Binder design against prefoldin subunit 2

The target is prefoldin subunit 2 from Hanseniaspora, possibly a single domain of it.

Target sequence: MSAAQFQQKYEVMQQVESRLQNFKKEHEETTLVLNQIEDIRKTKENQKDFDQRKCYRSVGGSLVETTAGEVIPHLNEKLEKLTVLVSELQRDYDELSEEIRQDAIEFQKKNQK

Starting minibinder: GELIPVAAFTTSSNMYILPLDDDDEADDVLASDLYVIVNVVSGGKRYRVVVVKSKLEELKKRKPLRLR

Here is the predicted structure of the unmutated complex.
Amino acid sequence: MSAAQFQQKYEVMQQVESRLQNFKKEHEETTLVLNQIEDIRKTKENQKDFDQRKCYRSVGGSLVETTAGEVIPHLNEKLEKLTVLVSELQRDYDELSEEIRQDAIEFQKKNQK
Amino acid sequence: GELIPVAAFTTSSNMYILPLDDDDEADDVLASDLYVIVNVVSGGKRYRVVVVKSKLEELKKRKPLRLR
Repeated sequence: MSAAQFQQKYEVMQQVESRLQNFKKEHEETTLVLNQIEDIRKTKENQKDFDQRKCYRSVGGSLVETTAGEVIPHLNEKLEKLTVLVSELQRDYDELSEEIRQDAIEFQKKNQK
Repeated sequence: GELIPVAAFTTSSNMYILPLDDDDEADDVLASDLYVIVNVVSGGKRYRVVVVKSKLEELKKRKPLRLR
């Protein structure tokens, strides 16, 4: 195992960690948005009318028209996808971290005698 | 023209804009103490925007603080 190979693995682990934190933040913020919209919905006597209310979401710097009733399942689907992505990145991070730890131990043993 | 209150919810990658039916609905949202109403000028029009208090200072620093 060369020093370059150690450095390359470490750089990959750092990239995975950065992506992991970004998706965790997006998950937290998306959860807040869903809760805020659902809290408004709960105050309505006629929730079907609320679900037909026009609203807007950003897509590539443009606003796309949708409805509140479509936004809620969209946000739930996004949260489900984010949960999977976070879990997969967490596993990737843990595996890389363990590999680096094992490589360091083996390198240390090789050089102690 | 006519002002309507809107709630602007943001994440790192998205924005969701929900028009509120009237001032009563905006008052209900504000009763939670998590939100404030700000008046925003965009393209010569004024909007009442309900924002999360914790993001208010971030929105004040953005230039422009305008919705089209």

All structures and changes in binding described here are computed predictions, and none has been checked by experiment.

Mutant 1. What do L20→Q/E25→S do to the starting binder, the first template (best design so far)?

Result: The pair is predicted to impair binding, and the mutant cannot be placed reliably on the target. In the template, helix residue E25 rests against target I40 and forms salt bridges with target K44 and R53, while loop residue L20 only grazes that patch. Serine is short and uncharged, so lost charge pairing is a plausible cause.

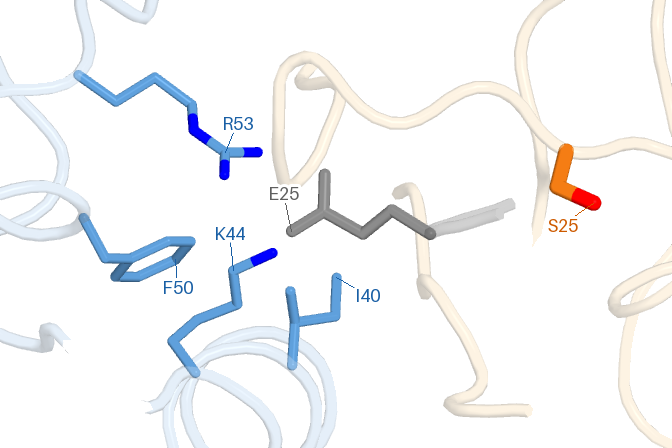
Binder E25→S, laid onto the template's pose near target I40, K44 and R53, with the old side chain gray, the new one orange and target residues blue. These views use one predicted model apiece and draw its polar contacts as dashes; a bond that most other predictions lack is treated as absent in the text.

Mutant 2. How does the binder respond to S12→G/Y35→I?

Result: Predicted binding is impaired, again without a dependable pose. The template's loop residue S12 hydrogen-bonds to target E26 and E29, and its strand residue Y35 lies against target Q36. Glycine removes a hydroxyl and may loosen the loop, while isoleucine has less reach than tyrosine. Either could matter.

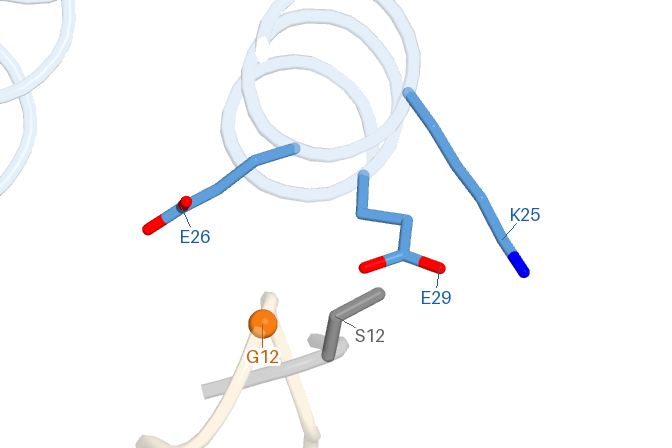
Binder S12→G near target E26 and E29.

Mutant 3. What follows from F9→L/L18→K/V52→L, all in binder strands?

Result: These are predicted to impair binding severely, and the pose is uncertain. In the template, F9 covers target V33, Q36 and I37, L18 meets target F50, and V52 makes no lasting contact. Putting charged lysine against an aromatic ring may be costly, but its effect is not isolated.

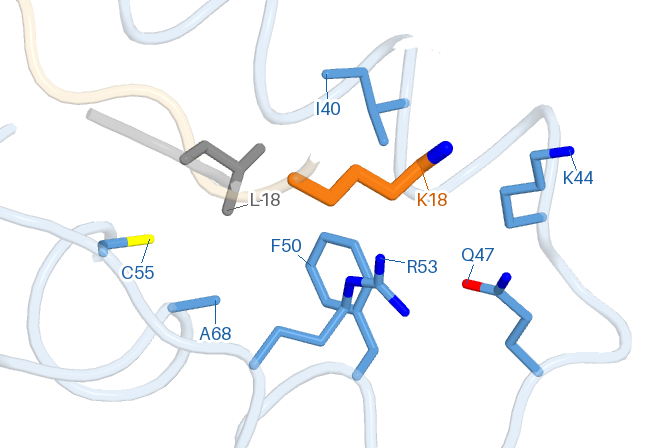
Binder L18→K near target I40, F50, R53 and C55.

Mutant 4. What happens with S12→E/I17→Q?

Result: The prediction is impaired binding, with no trustworthy pose. Glutamate at binder position 12 would face the target's acidic E26 and E29, inviting repulsion. Binder I17 pairs its backbone with target Y56 and sets its side chain against Y56 and L63, an oily surface that probably suits glutamine less well.

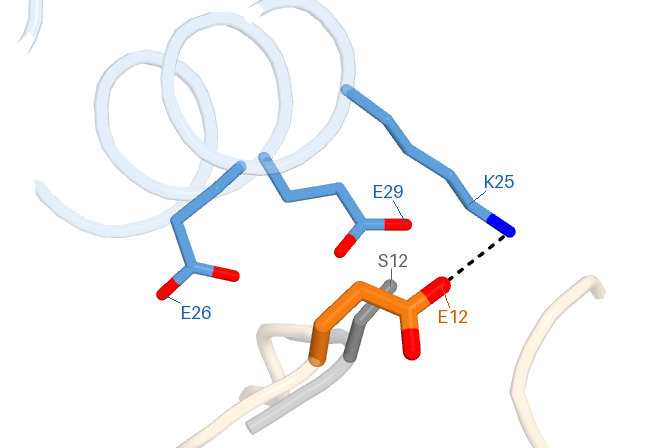
Binder S12→E near target E26 and E29.

Mutant 5. What is the effect of the loop replacements R62→Y/R68→V?

Result: They are predicted to improve binding, and the mutant becomes the template. Neither arginine had a steady partner on the target. Binder Y62 now hydrogen-bonds to target S58 and lies across S58 and G61, while V68 stays out of contact. The ring probably extends the interface, although binder K55 also comes close to the like-charged target K25.

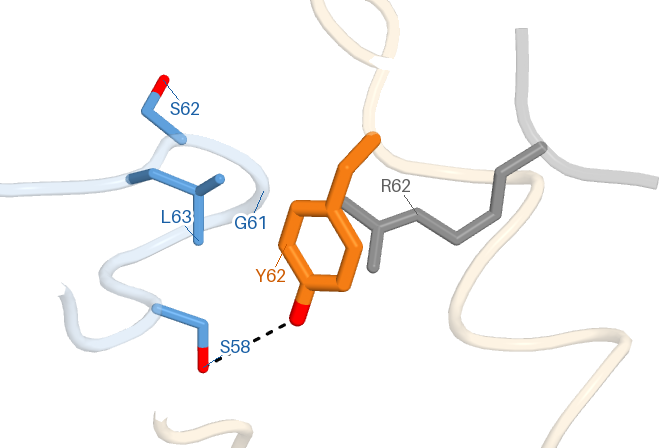
Binder R62→Y near target S58, G61 and L63, with the old binder laid onto the new pose.

Mutant 6. How do S13→K/D21→E compare with the template?

Result: Predicted binding is essentially unchanged, so the template stays. Binder loop residue 13 gives up hydrogen bonds to target E26 and K78 and merely leans on E26. The longer E21 keeps the salt bridge to target R53 and also reaches K44, while binder S12 and N14 gain hydrogen bonds to target E26. Gains and losses may cancel.

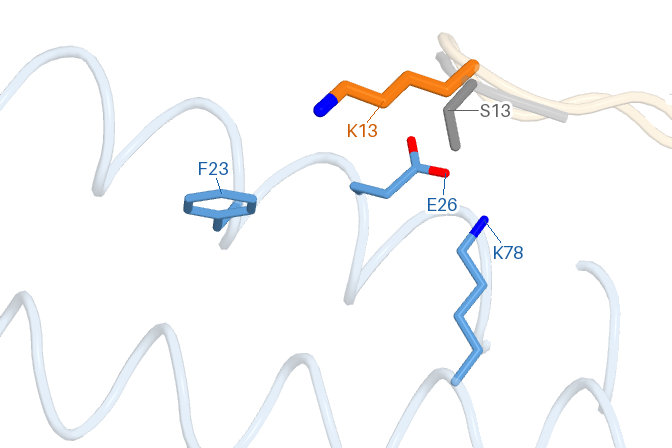
Binder S13→K near target E26 and K78.

Mutant 7. What comes of N14→H/E25→A?

Result: This combination is predicted to impair binding greatly and yields no reliable pose. The template's loop residue N14 hydrogen-bonds to target K78, which a bulkier histidine may not manage. Alanine cannot replace E25's salt bridges to target K44 and R53. Together with mutant 1, this suggests that the acid matters, though neither changes it alone.

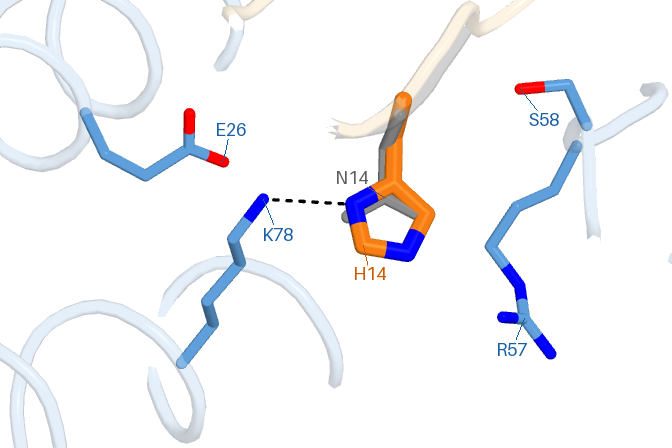
Binder N14→H near target E26, S58 and K78.

Mutant 8. What do P19→V/D28→R do?

Result: Binding is predicted to improve, making this the new template. Proline has no backbone NH to donate to a neighbouring strand. Binder V19 keeps the backbone hydrogen bond to target R53 and adds backbone pairing with K54, plausibly lengthening the sheet shared by the two chains. On the binder helix, R28 reaches target T43, where D28 had no steady contact, and nearby D22 gains a salt bridge to target K44.

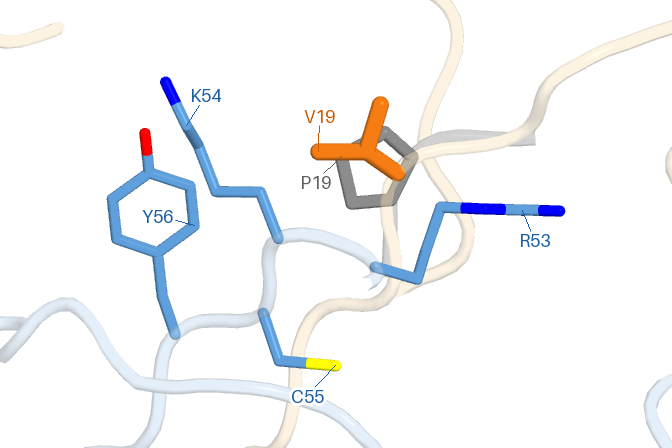
Binder P19→V near target R53, K54, C55 and Y56.

Mutant 9. How does the binder fare with F9→E/R28→K?

Result: The replacements are predicted to impair binding, and the pose shifts. Binder position 9 leaves target V33, Q36 and I37 and only brushes E26, while position 28 moves from target T43 to D39. Binder T11 loses its hold on target E26, E29 and T30. A charge is probably ill suited to the largely nonpolar patch that F9 covered.

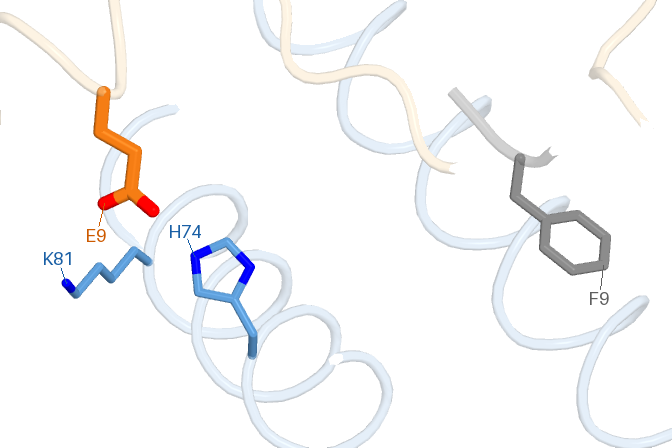
Binder F9→E with target H74 and K81, the old binder laid onto the new pose.

Mutant 10. What about F9→I/P64→I?

Result: Predicted binding improves, and both are carried into the template. Binder I9 retains target V33 and Q36 but not I37, so a ring seems unnecessary there. Loop residue P64 hardly reached target G61, whereas I64 settles against target L63, as binder M15 now does too. Better burial of that leucine may explain the gain, despite binder L18 losing target F50.

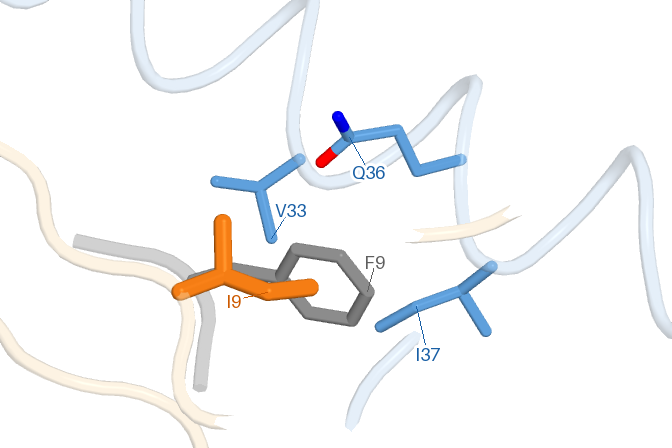
Binder F9→I near target V33, Q36 and I37.

Mutant 11. What is the outcome of I17→V/L30→Y?

Result: A large impairment of binding is predicted. Binder V17 preserves backbone pairing and side-chain contact with target Y56 but no longer reaches L63. Helix residue L30 only skimmed target Q36, and Y30 finds no steady partner; binder V29 also loses its backbone hydrogen bond to Q36. These modest changes do not fully explain the size of the drop.

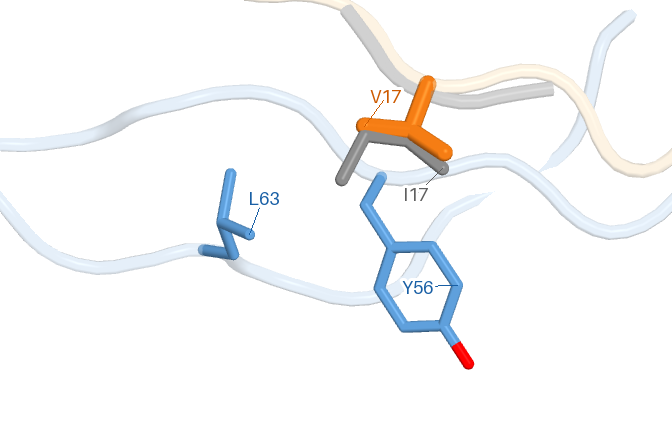
Binder I17→V near target Y56 and L63.

Mutant 12. What do L3→E/I17→L/S42→M bring?

Result: The trio is predicted to improve binding and becomes the template. Binder L17, like valine before it, keeps target Y56 and lets go of L63. Here, however, strand residue M42 covers both Y56 and L63, where serine scarcely reached L63. The flexible, nonpolar methionine may more than compensate. Binder position 3 has no steady contact before or after.

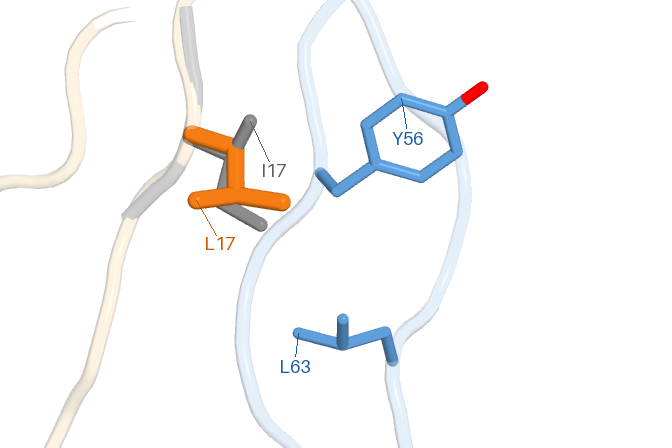
Binder I17→L near target Y56 and L63.

Mutant 13. What happens with L17→V/V19→P/K55→G?

Result: Binding is predicted to be strongly impaired. Restoring proline at binder position 19 removes the backbone pairing with target K54. Glycine erases binder K55's salt bridge to target E29 and may destabilize its own helix. V17 touches both target Y56 and L63 this time, but binder M42 loses its contact with Y56 and binder Y47 its hydrogen bond to it. Reaching L63 from position 17 is apparently not enough.

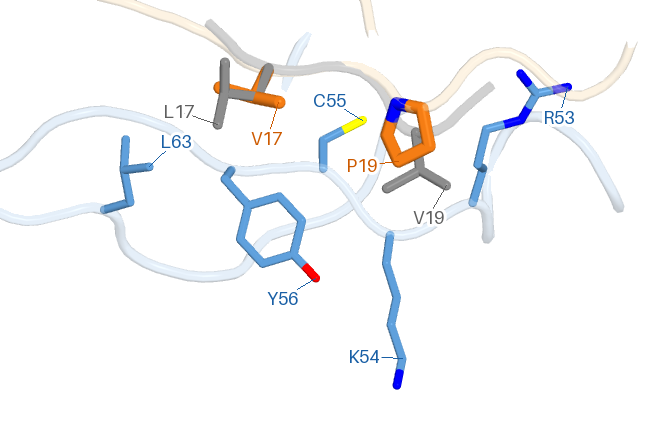
Binder L17→V/V19→P near target R53, K54, Y56 and L63.

Mutant 14. What is the effect of Y16→F/I64→L?

Result: These are predicted to impair binding sharply. Binder strand residue Y16 nestles among target V33, R57, H74 and L75 and hydrogen-bonds to H74. Phenylalanine, lacking the hydroxyl, loses H74 and V33 while picking up V71. Binder position 64 slides from target L63 to G61 and S62, and binder N14 loses its hydrogen bonds to target S58 and K78. Both replacements may contribute.

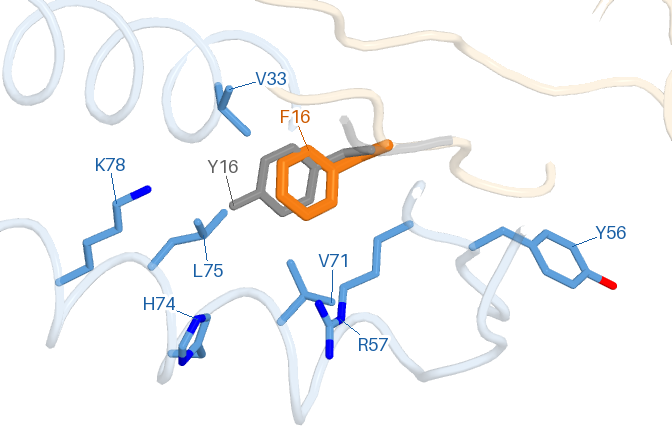
Binder Y16→F near target V33, R57, V71, H74 and L75.

Mutant 15. How do S12→Y/Y16→I/R28→T fare?

Result: The prediction is severely impaired binding. Binder I16 touches only target V71 and L75, while Y12 leans on target E26 without serine's hydrogen bonds to E26 and E29. Binder T28 gains a hydrogen bond to target T43, but that does not offset the losses. With mutant 14, this suggests that position 16 benefits from tyrosine's ring and hydroxyl together.

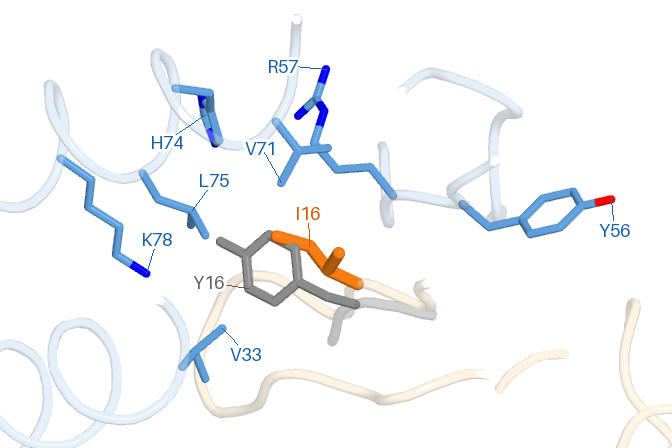
Binder Y16→I near target V33, R57, V71, H74 and L75.

Mutant 16. What do S13→K/L67→V do?

Result: They are predicted to impair binding heavily. Binder K13 makes no steady contact, and its neighbours T11 and S12 also lose their hydrogen bonds to target E26. Binder loop position 67 has no lasting contact either way. Lysine 13 was tolerated in mutant 6, where neighbouring residues held E26, so its cost may depend on context; an indirect effect of V67 is also possible.

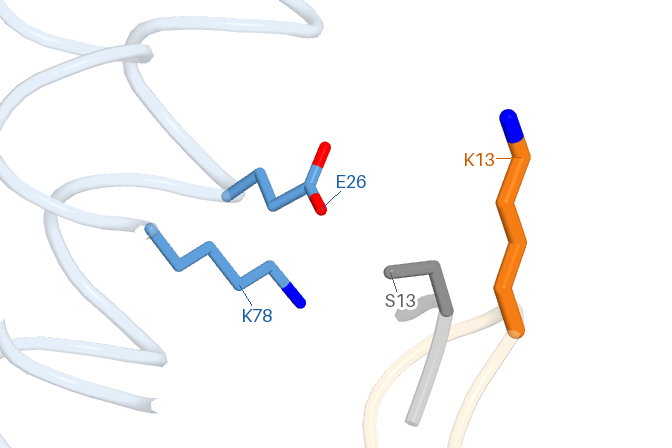
Binder S13→K near target E26 and K78.

The best design overall is mutant 12, which carries L3→E/F9→I/I17→L/P19→V/D28→R/S42→M/R62→Y/P64→I/R68→V. It is predicted to bind far better than the starting binder, and its modelled interface is confident.

Final sequence: GEEIPVAAITTSSNMYLLVLDDDDEADRVLASDLYVIVNVVMGGKRYRVVVVKSKLEELKKYKILRLV

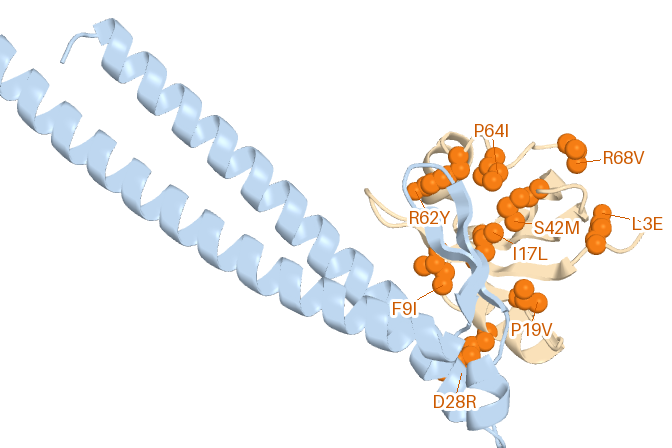
The final complex, with the target pale blue, the binder pale orange and side chains that differ from the start as orange spheres.

For this target, the predictions favor a binder strand, positions 15 to 19, whose backbone pairs with target S58, Y56 and K54, with valine rather than proline at 19. They favor tyrosine at binder position 16 beside target H74, and isoleucine at 9 against target V33 and Q36. Target Y56 and L63 are best covered by nonpolar side chains such as binder L17, M42 and I64, with binder Y62 over target S58. Small polar residues at binder positions 11 to 14 supply hydrogen bonds, chiefly to target E26, and acids at 21 and 25 meet the basic patch of target K44 and R53.

The predictions disfavor charges at binder positions 9 and 18, valine or glutamine at 17, losing the acid at 25 or the tyrosine at 16, and disturbing the loop's hold on target E26. Every mutant combines replacements, so each of these preferences is an inference.